A nanobody against ribosomal protein uS15

The target is small ribosomal subunit protein uS15: MALSAQEKDAIVKEHQTSETDTGSPEVQIALLTANINKLQGHFADHKQDHHSRRGLIRMVNQRRKLLDYLKGKDVNRYAALIQKLGLRR

The starting binder is a nanobody (VHH): EVQLVESGGGLVQAGGSLGLSCSASGLTSNIIMDGWYRQAPGKQREFVARIMYLGETHYADTVKGRFTISRDNAKNTVYLQMNSLKPEDTAVYYCSSLDDDGDEYWGQGTLVTVSS

In silico complex, binder last:
Amino acid sequence: MALSAQEKDAIVKEHQTSETDTGSPEVQIALLTANINKLQGHFADHKQDHHSRRGLIRMVNQRRKLLDYLKGKDVNRYAALIQKLGLRR
Amino acid sequence: EVQLVESGGGLVQAGGSLGLSCSASGLTSNIIMDGWYRQAPGKQREFVARIMYLGETHYADTVKGRFTISRDNAKNTVYLQMNSLKPEDTAVYYCSSLDDDGDEYWGQGTLVTVSS
Repeated sequence: MALSAQEKDAIVKEHQTSETDTGSPEVQIALLTANINKLQGHFADHKQDHHSRRGLIRMVNQRRKLLDYLKGKDVNRYAALIQKLGLRR
Repeated sequence: EVQLVESGGGLVQAGGSLGLSCSASGLTSNIIMDGWYRQAPGKQREFVARIMYLGETHYADTVKGRFTISRDNAKNTVYLQMNSLKPEDTAVYYCSSLDDDGDEYWGQGTLVTVSS
């Protein structure tokens, strides 16, 4: 249930801080958020399997780590990203 | 010991509304998602709604637009607001939580009966 190359590219372009940015916290968090939402949609339609649950936990934890990093570096970028992605603390 | 306790179940007429809550105690790890499931007599337990730690929600197609899941992190309580109830919503409703160690917790359930 991975993102397609087209989905990834759209997310990178929407969140990149420059045309060459593929690894900023904003891009990484946006990609994780899209993957988490896609996996969650799968759980809503199908019985959860052990591997998918483990992957979800890993992604949620990684996103939290990146969000904490971004908040510590620049609270305004953090707040803007949270609002843009429709997340709450 | 982690305990989840559901409340708010009862009898309600079709078209009515009912709010369920699920209080957690004894948590020593971070919760990454909470959910509501239901089981009608003679049927398998089915997914109703899920909320991720940062507020992302997902709903079963049969309840989308009528039910709303929410969470109060300060109270360690998850809620299910059920509107426009139908007799088909009659079931025992269970809450569940998944922590960041991968441990899953379940409540004992609360009965919701929707009469016509």

The site is a largely helical surface, where the target's hydrophobic L56, I57, V60 and L87 lie among the arginines R53, R63 and R64. At the start, the binder's CDR1 covers the first three of these, CDR2 reaches from target Q40 to the loop around L87, and CDR3 meets R53, I57 and R64. Residues are numbered sequentially along each chain, without an antibody scheme. All structures and binding effects here are computed, and none is measured. Each step applies its swaps to the baseline, the best design so far.

Step 1. The binder with L54W and H58Y, both in CDR2, is predicted to underperform the baseline. Binder L54 lies against target L87 and R89 and forms a backbone hydrogen bond with R88, while binder H58 rests on target Q40. The variant has no reliable placement. Tryptophan may be too bulky here, but either swap could be responsible.

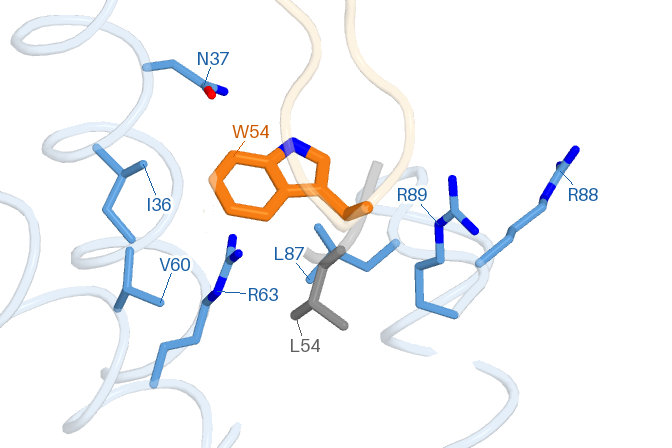
L54W near target L87, R88 and R89, with the old side chain gray, the new one orange and target residues blue. Each close-up shows one of several predicted models, with close polar atoms joined by dashes; the text goes by what most predictions agree on, which may be fewer bonds.

Step 2. L98R, in CDR3, reads as a loss for predicted binding. The leucine touches target R53 and I57, and with arginine the complex becomes uncertain. A positive charge beside R53 is a plausible cause. L98 stays.

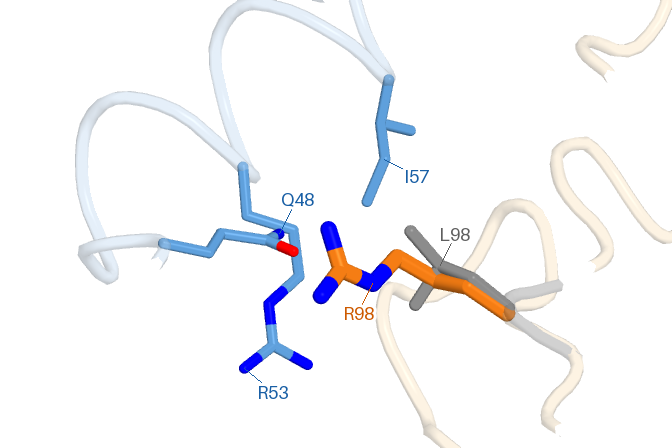
L98R, laid onto the earlier pose, with target Q48, R53 and I57.

Step 3. With E56Y and Y59F in CDR2, predicted affinity decreases. Binder E56 forms a salt bridge with target R63 and touches L87, whereas binder Y59 has no steady partner. No dependable pose emerges. Tyrosine cannot replace the charge pairing, which makes E56Y the likelier culprit, though it is not tested alone.

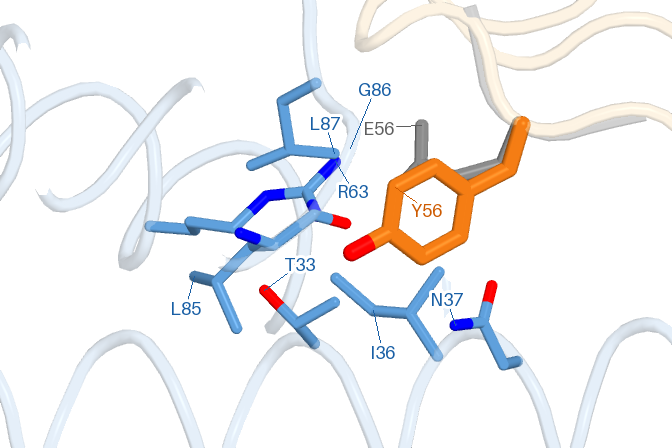
E56Y, laid onto the earlier pose, near target N37, R63 and L87.

Step 4. The binder carrying Y59F and L98F is expected to fall short of the baseline. Again the docking is uncertain. A rigid ring at binder position 98 may fit poorly against target R53 and I57, but Y59F now appears in two weaker variants and cannot be cleared.

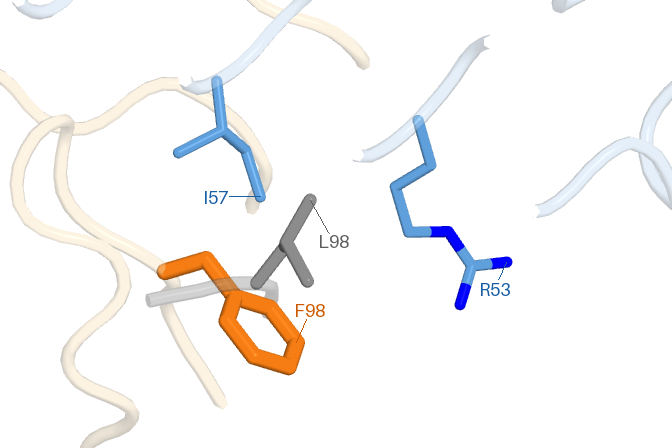
L98F beside target R53 and I57.

Step 5. R50K, in CDR2, amounts to a loss for modelled binding. Binder R50 lies along target Q40 and F43, and the lysine variant finds no convincing position. Since the charge is unchanged, arginine's reach or its flat, hydrogen-bonding tip probably matters. The starting design remains the baseline.

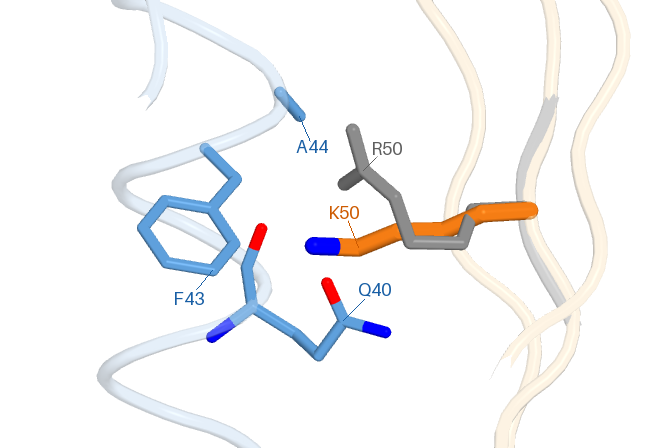
R50K, laid onto the earlier pose, with target Q40, F43 and A44.

Step 6. With L54P and H58F, computed affinity increases. The pose shifts, and binder P54 nestles against target L67 and L87, giving up the leucine's contacts with R88 and R89. Binder F58 keeps the contact with target Q40. Elsewhere, binder M52 reaches target I36, and binder Y53 leans on target R64 and makes a backbone hydrogen bond to R63. Proline may shape CDR2 to suit this hydrophobic patch, although the two swaps share the credit. Both enter the baseline.

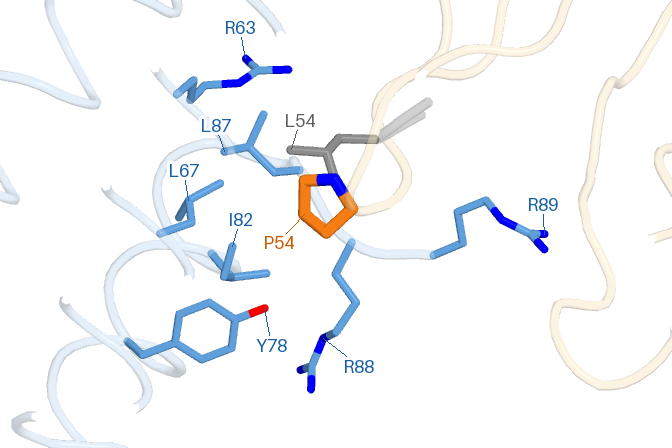
L54P among target L67, I82, L87 and R89.

Step 7. The binder with Y53K is predicted to bind less well than the baseline. Besides its contacts with target R63 and R64, the tyrosine hydrogen-bonds to target D68. Lysine could in principle pair with D68, yet the variant has no trustworthy pose. It lacks the ring and brings positive charge near R64, and either may count against it.

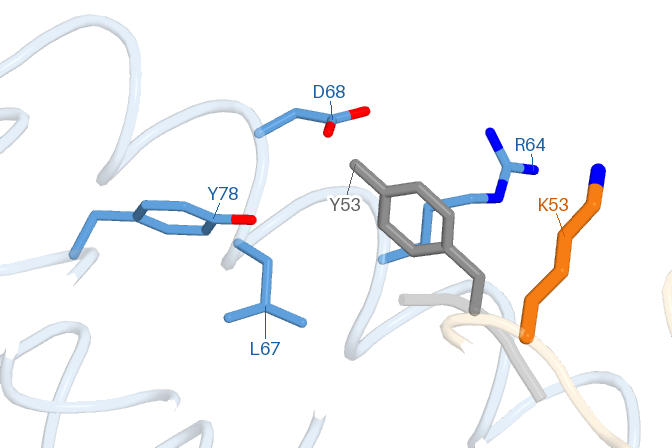
Y53K with target R64, L67, D68 and Y78.

Step 8. G55P in CDR2 with E104L in CDR3 comes out as a loss for predicted binding. Binder G55 shares a backbone hydrogen bond with target L87, while proline, which has no amide hydrogen, rests on R89 instead. Binder L104 only grazes target R53, where glutamate makes a salt bridge. The contacts that binder M52 and Y53 gain in step 6 also disappear. Each swap removes a polar link, so neither can be singled out.

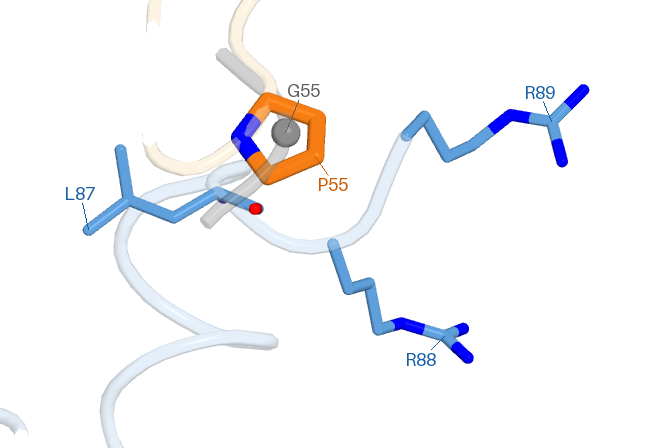
G55P beside target L87, R88 and R89.

Step 9. With P54N and E104D, predicted affinity decreases sharply. The binder cannot be placed with any certainty. Asparagine offers a polar amide to target L67 and L87, and the shorter aspartate may struggle to reach target R53. Either could explain the drop.

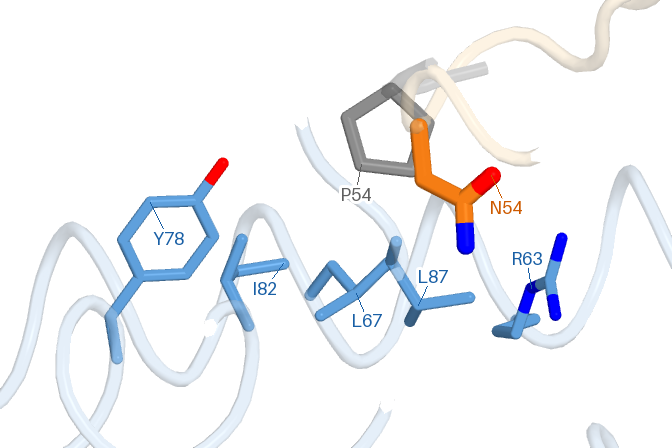
P54N, laid onto the earlier pose, near target L67, I82 and L87.

Step 10. The binder with Y53G and E56N is expected to trail the baseline. It adopts a different pose, in which binder G53 merely brushes target Q40 and binder N56 hydrogen-bonds to that residue's backbone. Gone are the tyrosine's contacts and the glutamate's links to target N37, R63 and L87. Together, these residues appear to hold CDR2 in place.

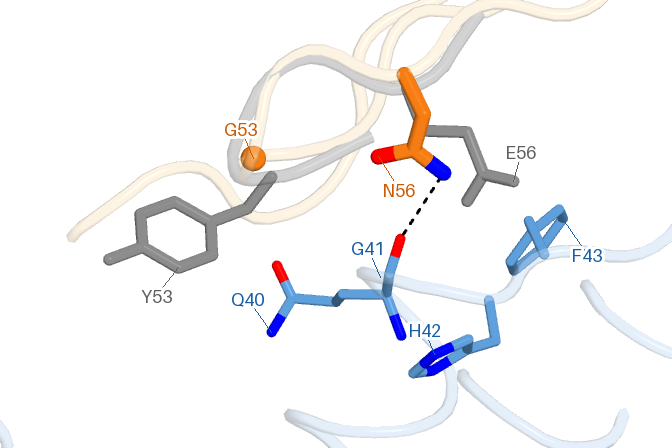
E56N and Y53G near target Q40, G41 and F43, with the old binder laid onto the new pose.

Step 11. Y53G alone is a large loss for modelled binding. No credible pose remains. With step 7, this suggests that the tyrosine, spanning target R64 and D68, is an anchor. The contacts do not establish why the double swap in step 10 suffers less. The design from step 6 remains the baseline.

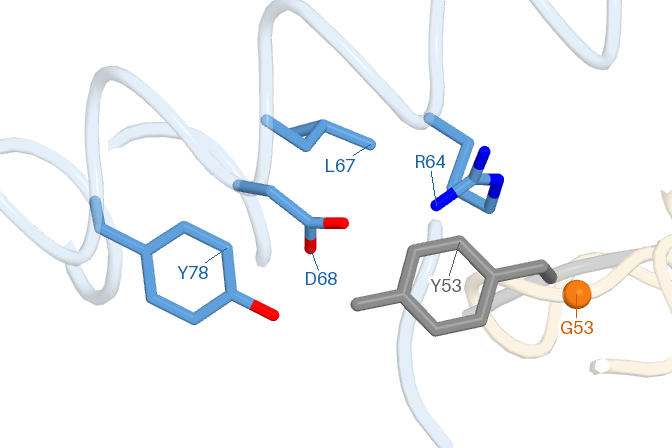
Y53G, laid onto the earlier pose, with target R64, L67, D68 and Y78.

Step 12. With E56D in CDR2 and D100E in CDR3, computed affinity increases. Binder D56 keeps the salt bridge to target R63 and still touches L87, though the hydrogen bond to N37 goes. Binder E100 keeps the salt bridge to target R64 and adds a backbone hydrogen bond to N61. Binder P54 and F58 gain target I82 and A44 respectively, while binder M52 leaves target I36. With both charges preserved, the benefit plausibly comes from better-matched side-chain lengths, at one position or both. The pair is carried forward.

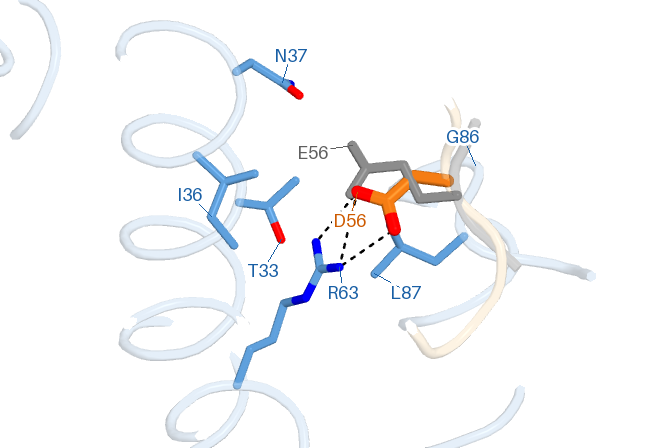
E56D near target N37, R63 and L87.

Step 13. The binder with G55I is predicted to underperform the baseline. Isoleucine touches target L87 and R89, but the backbone hydrogen bond to L87 is lost. Binder M52 regains target I36, and binder P54 slips off target I82. As with proline in step 8, a side chain here seems to cost the close backbone approach that glycine allows.

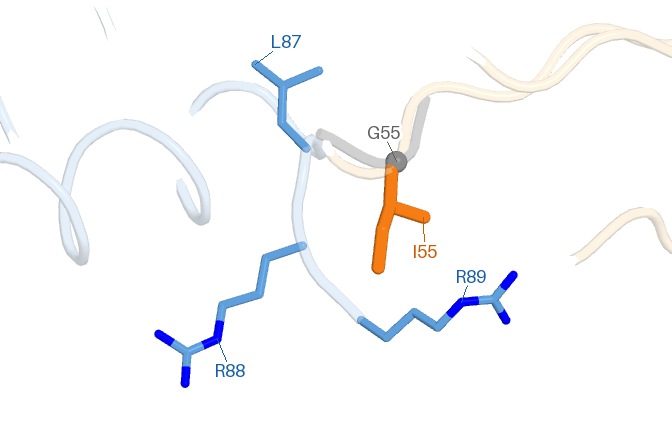
G55I beside target L87, R88 and R89.

Step 14. L98G registers as a gain for predicted binding. The leucine by now touches only target I57, which glycine scarcely reaches, so the local contact does not explain the result. Elsewhere, binder F47 meets target Q48, and binder R50 hydrogen-bonds to it and escapes an unfavorable closeness to target R53. Against this, binder R45 moves near that arginine, binder Y37 loses its hydrogen bond to it, and binder P54 leaves target I82. Removing bulk may let the binder settle differently, consistent with the poorer showing of arginine and phenylalanine here. G98 joins the baseline.

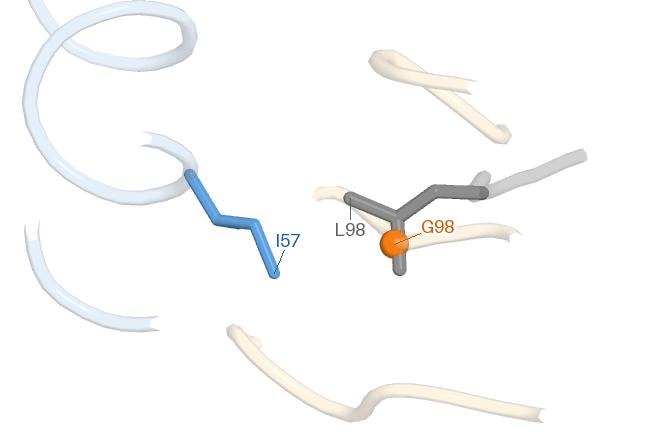
L98G beside target I57.

Step 15. With I32E in CDR1 and M52Y in CDR2, modelled affinity decreases. Binder E32 keeps the contacts with target V60 and N61, reaches I57, hydrogen-bonds to N61 and forms a salt bridge with R64. Binder Y52 touches target I36, L56 and V60 and hydrogen-bonds to Q40. However, binder Y53 loses its bond to target D68, and binder R50 leaves target L56. The richer contacts may not repay the cost of burying polar groups on a hydrophobic patch, though the swaps are not separated.

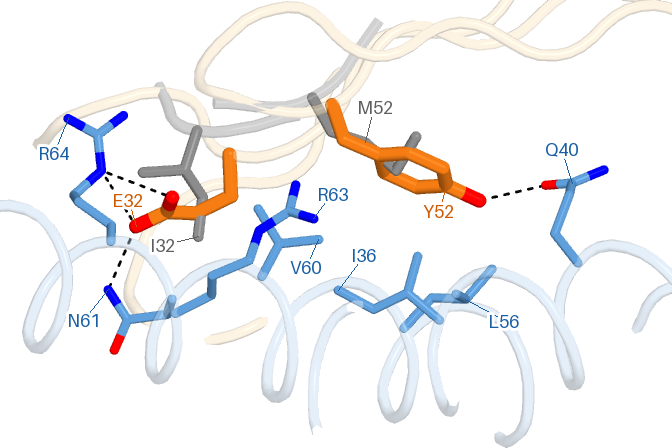
I32E and M52Y with target Q40, L56, V60, N61 and R64.

Step 16. The binder with P54L and D99E is expected to bind more weakly than the baseline. The restored leucine touches target L87 but not L67, and binder Y53 loses its backbone hydrogen bond to target R63. Binder M52 moves from target Q40 to I36 and L56. CDR3 position 99 hardly meets target I57 with either acid, which points to the loss of proline without proving it.

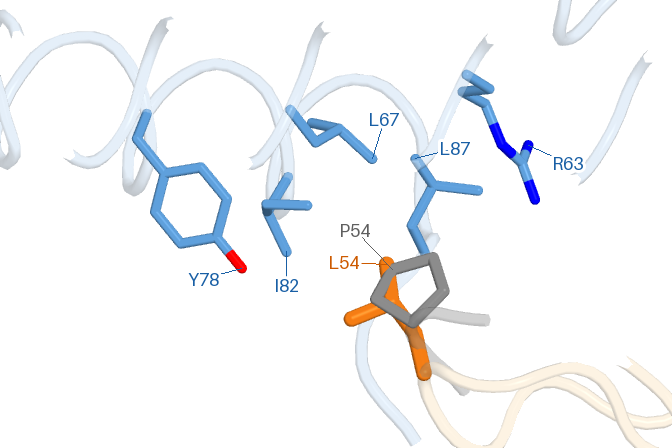
P54L among target R63, L67, I82 and L87.

The best design is that of step 14, with L54P, E56D, H58F, L98G and D100E. Its modelled interface is confident, and it is predicted to bind far better than the start.

Its sequence is: EVQLVESGGGLVQAGGSLGLSCSASGLTSNIIMDGWYRQAPGKQREFVARIMYPGDTFYADTVKGRFTISRDNAKNTVYLQMNSLKPEDTAVYYCSSGDEDGDEYWGQGTLVTVSS

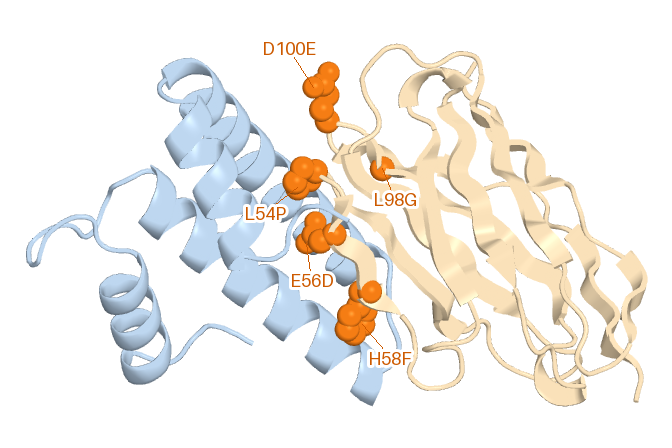
The final complex, with the target pale blue, the binder pale orange and side chains that differ from the start as orange spheres.

For this target, the predictions favor acidic side chains facing its arginines: binder D56 for R63, E100 for R64 and E104 for R53. They favor nonpolar cover for its hydrophobic patches, with binder I32, M33 and M52 over target L56, I57 and V60, and binder P54 against target L67 and L87. In CDR2, they prefer tyrosine at 53 to span target R64 and D68, arginine at 50 to reach target Q40 and Q48, and glycine at 55, with F58 resting on target Q40. Binder position 98 does best as glycine. The changes to avoid are bulk or positive charge at 98, side chains at 55, and loss of Y53 or R50. On the less certain evidence of paired swaps, the predictions also disfavor neutralizing the acids or placing polar groups on the hydrophobic patches, even when that adds contacts.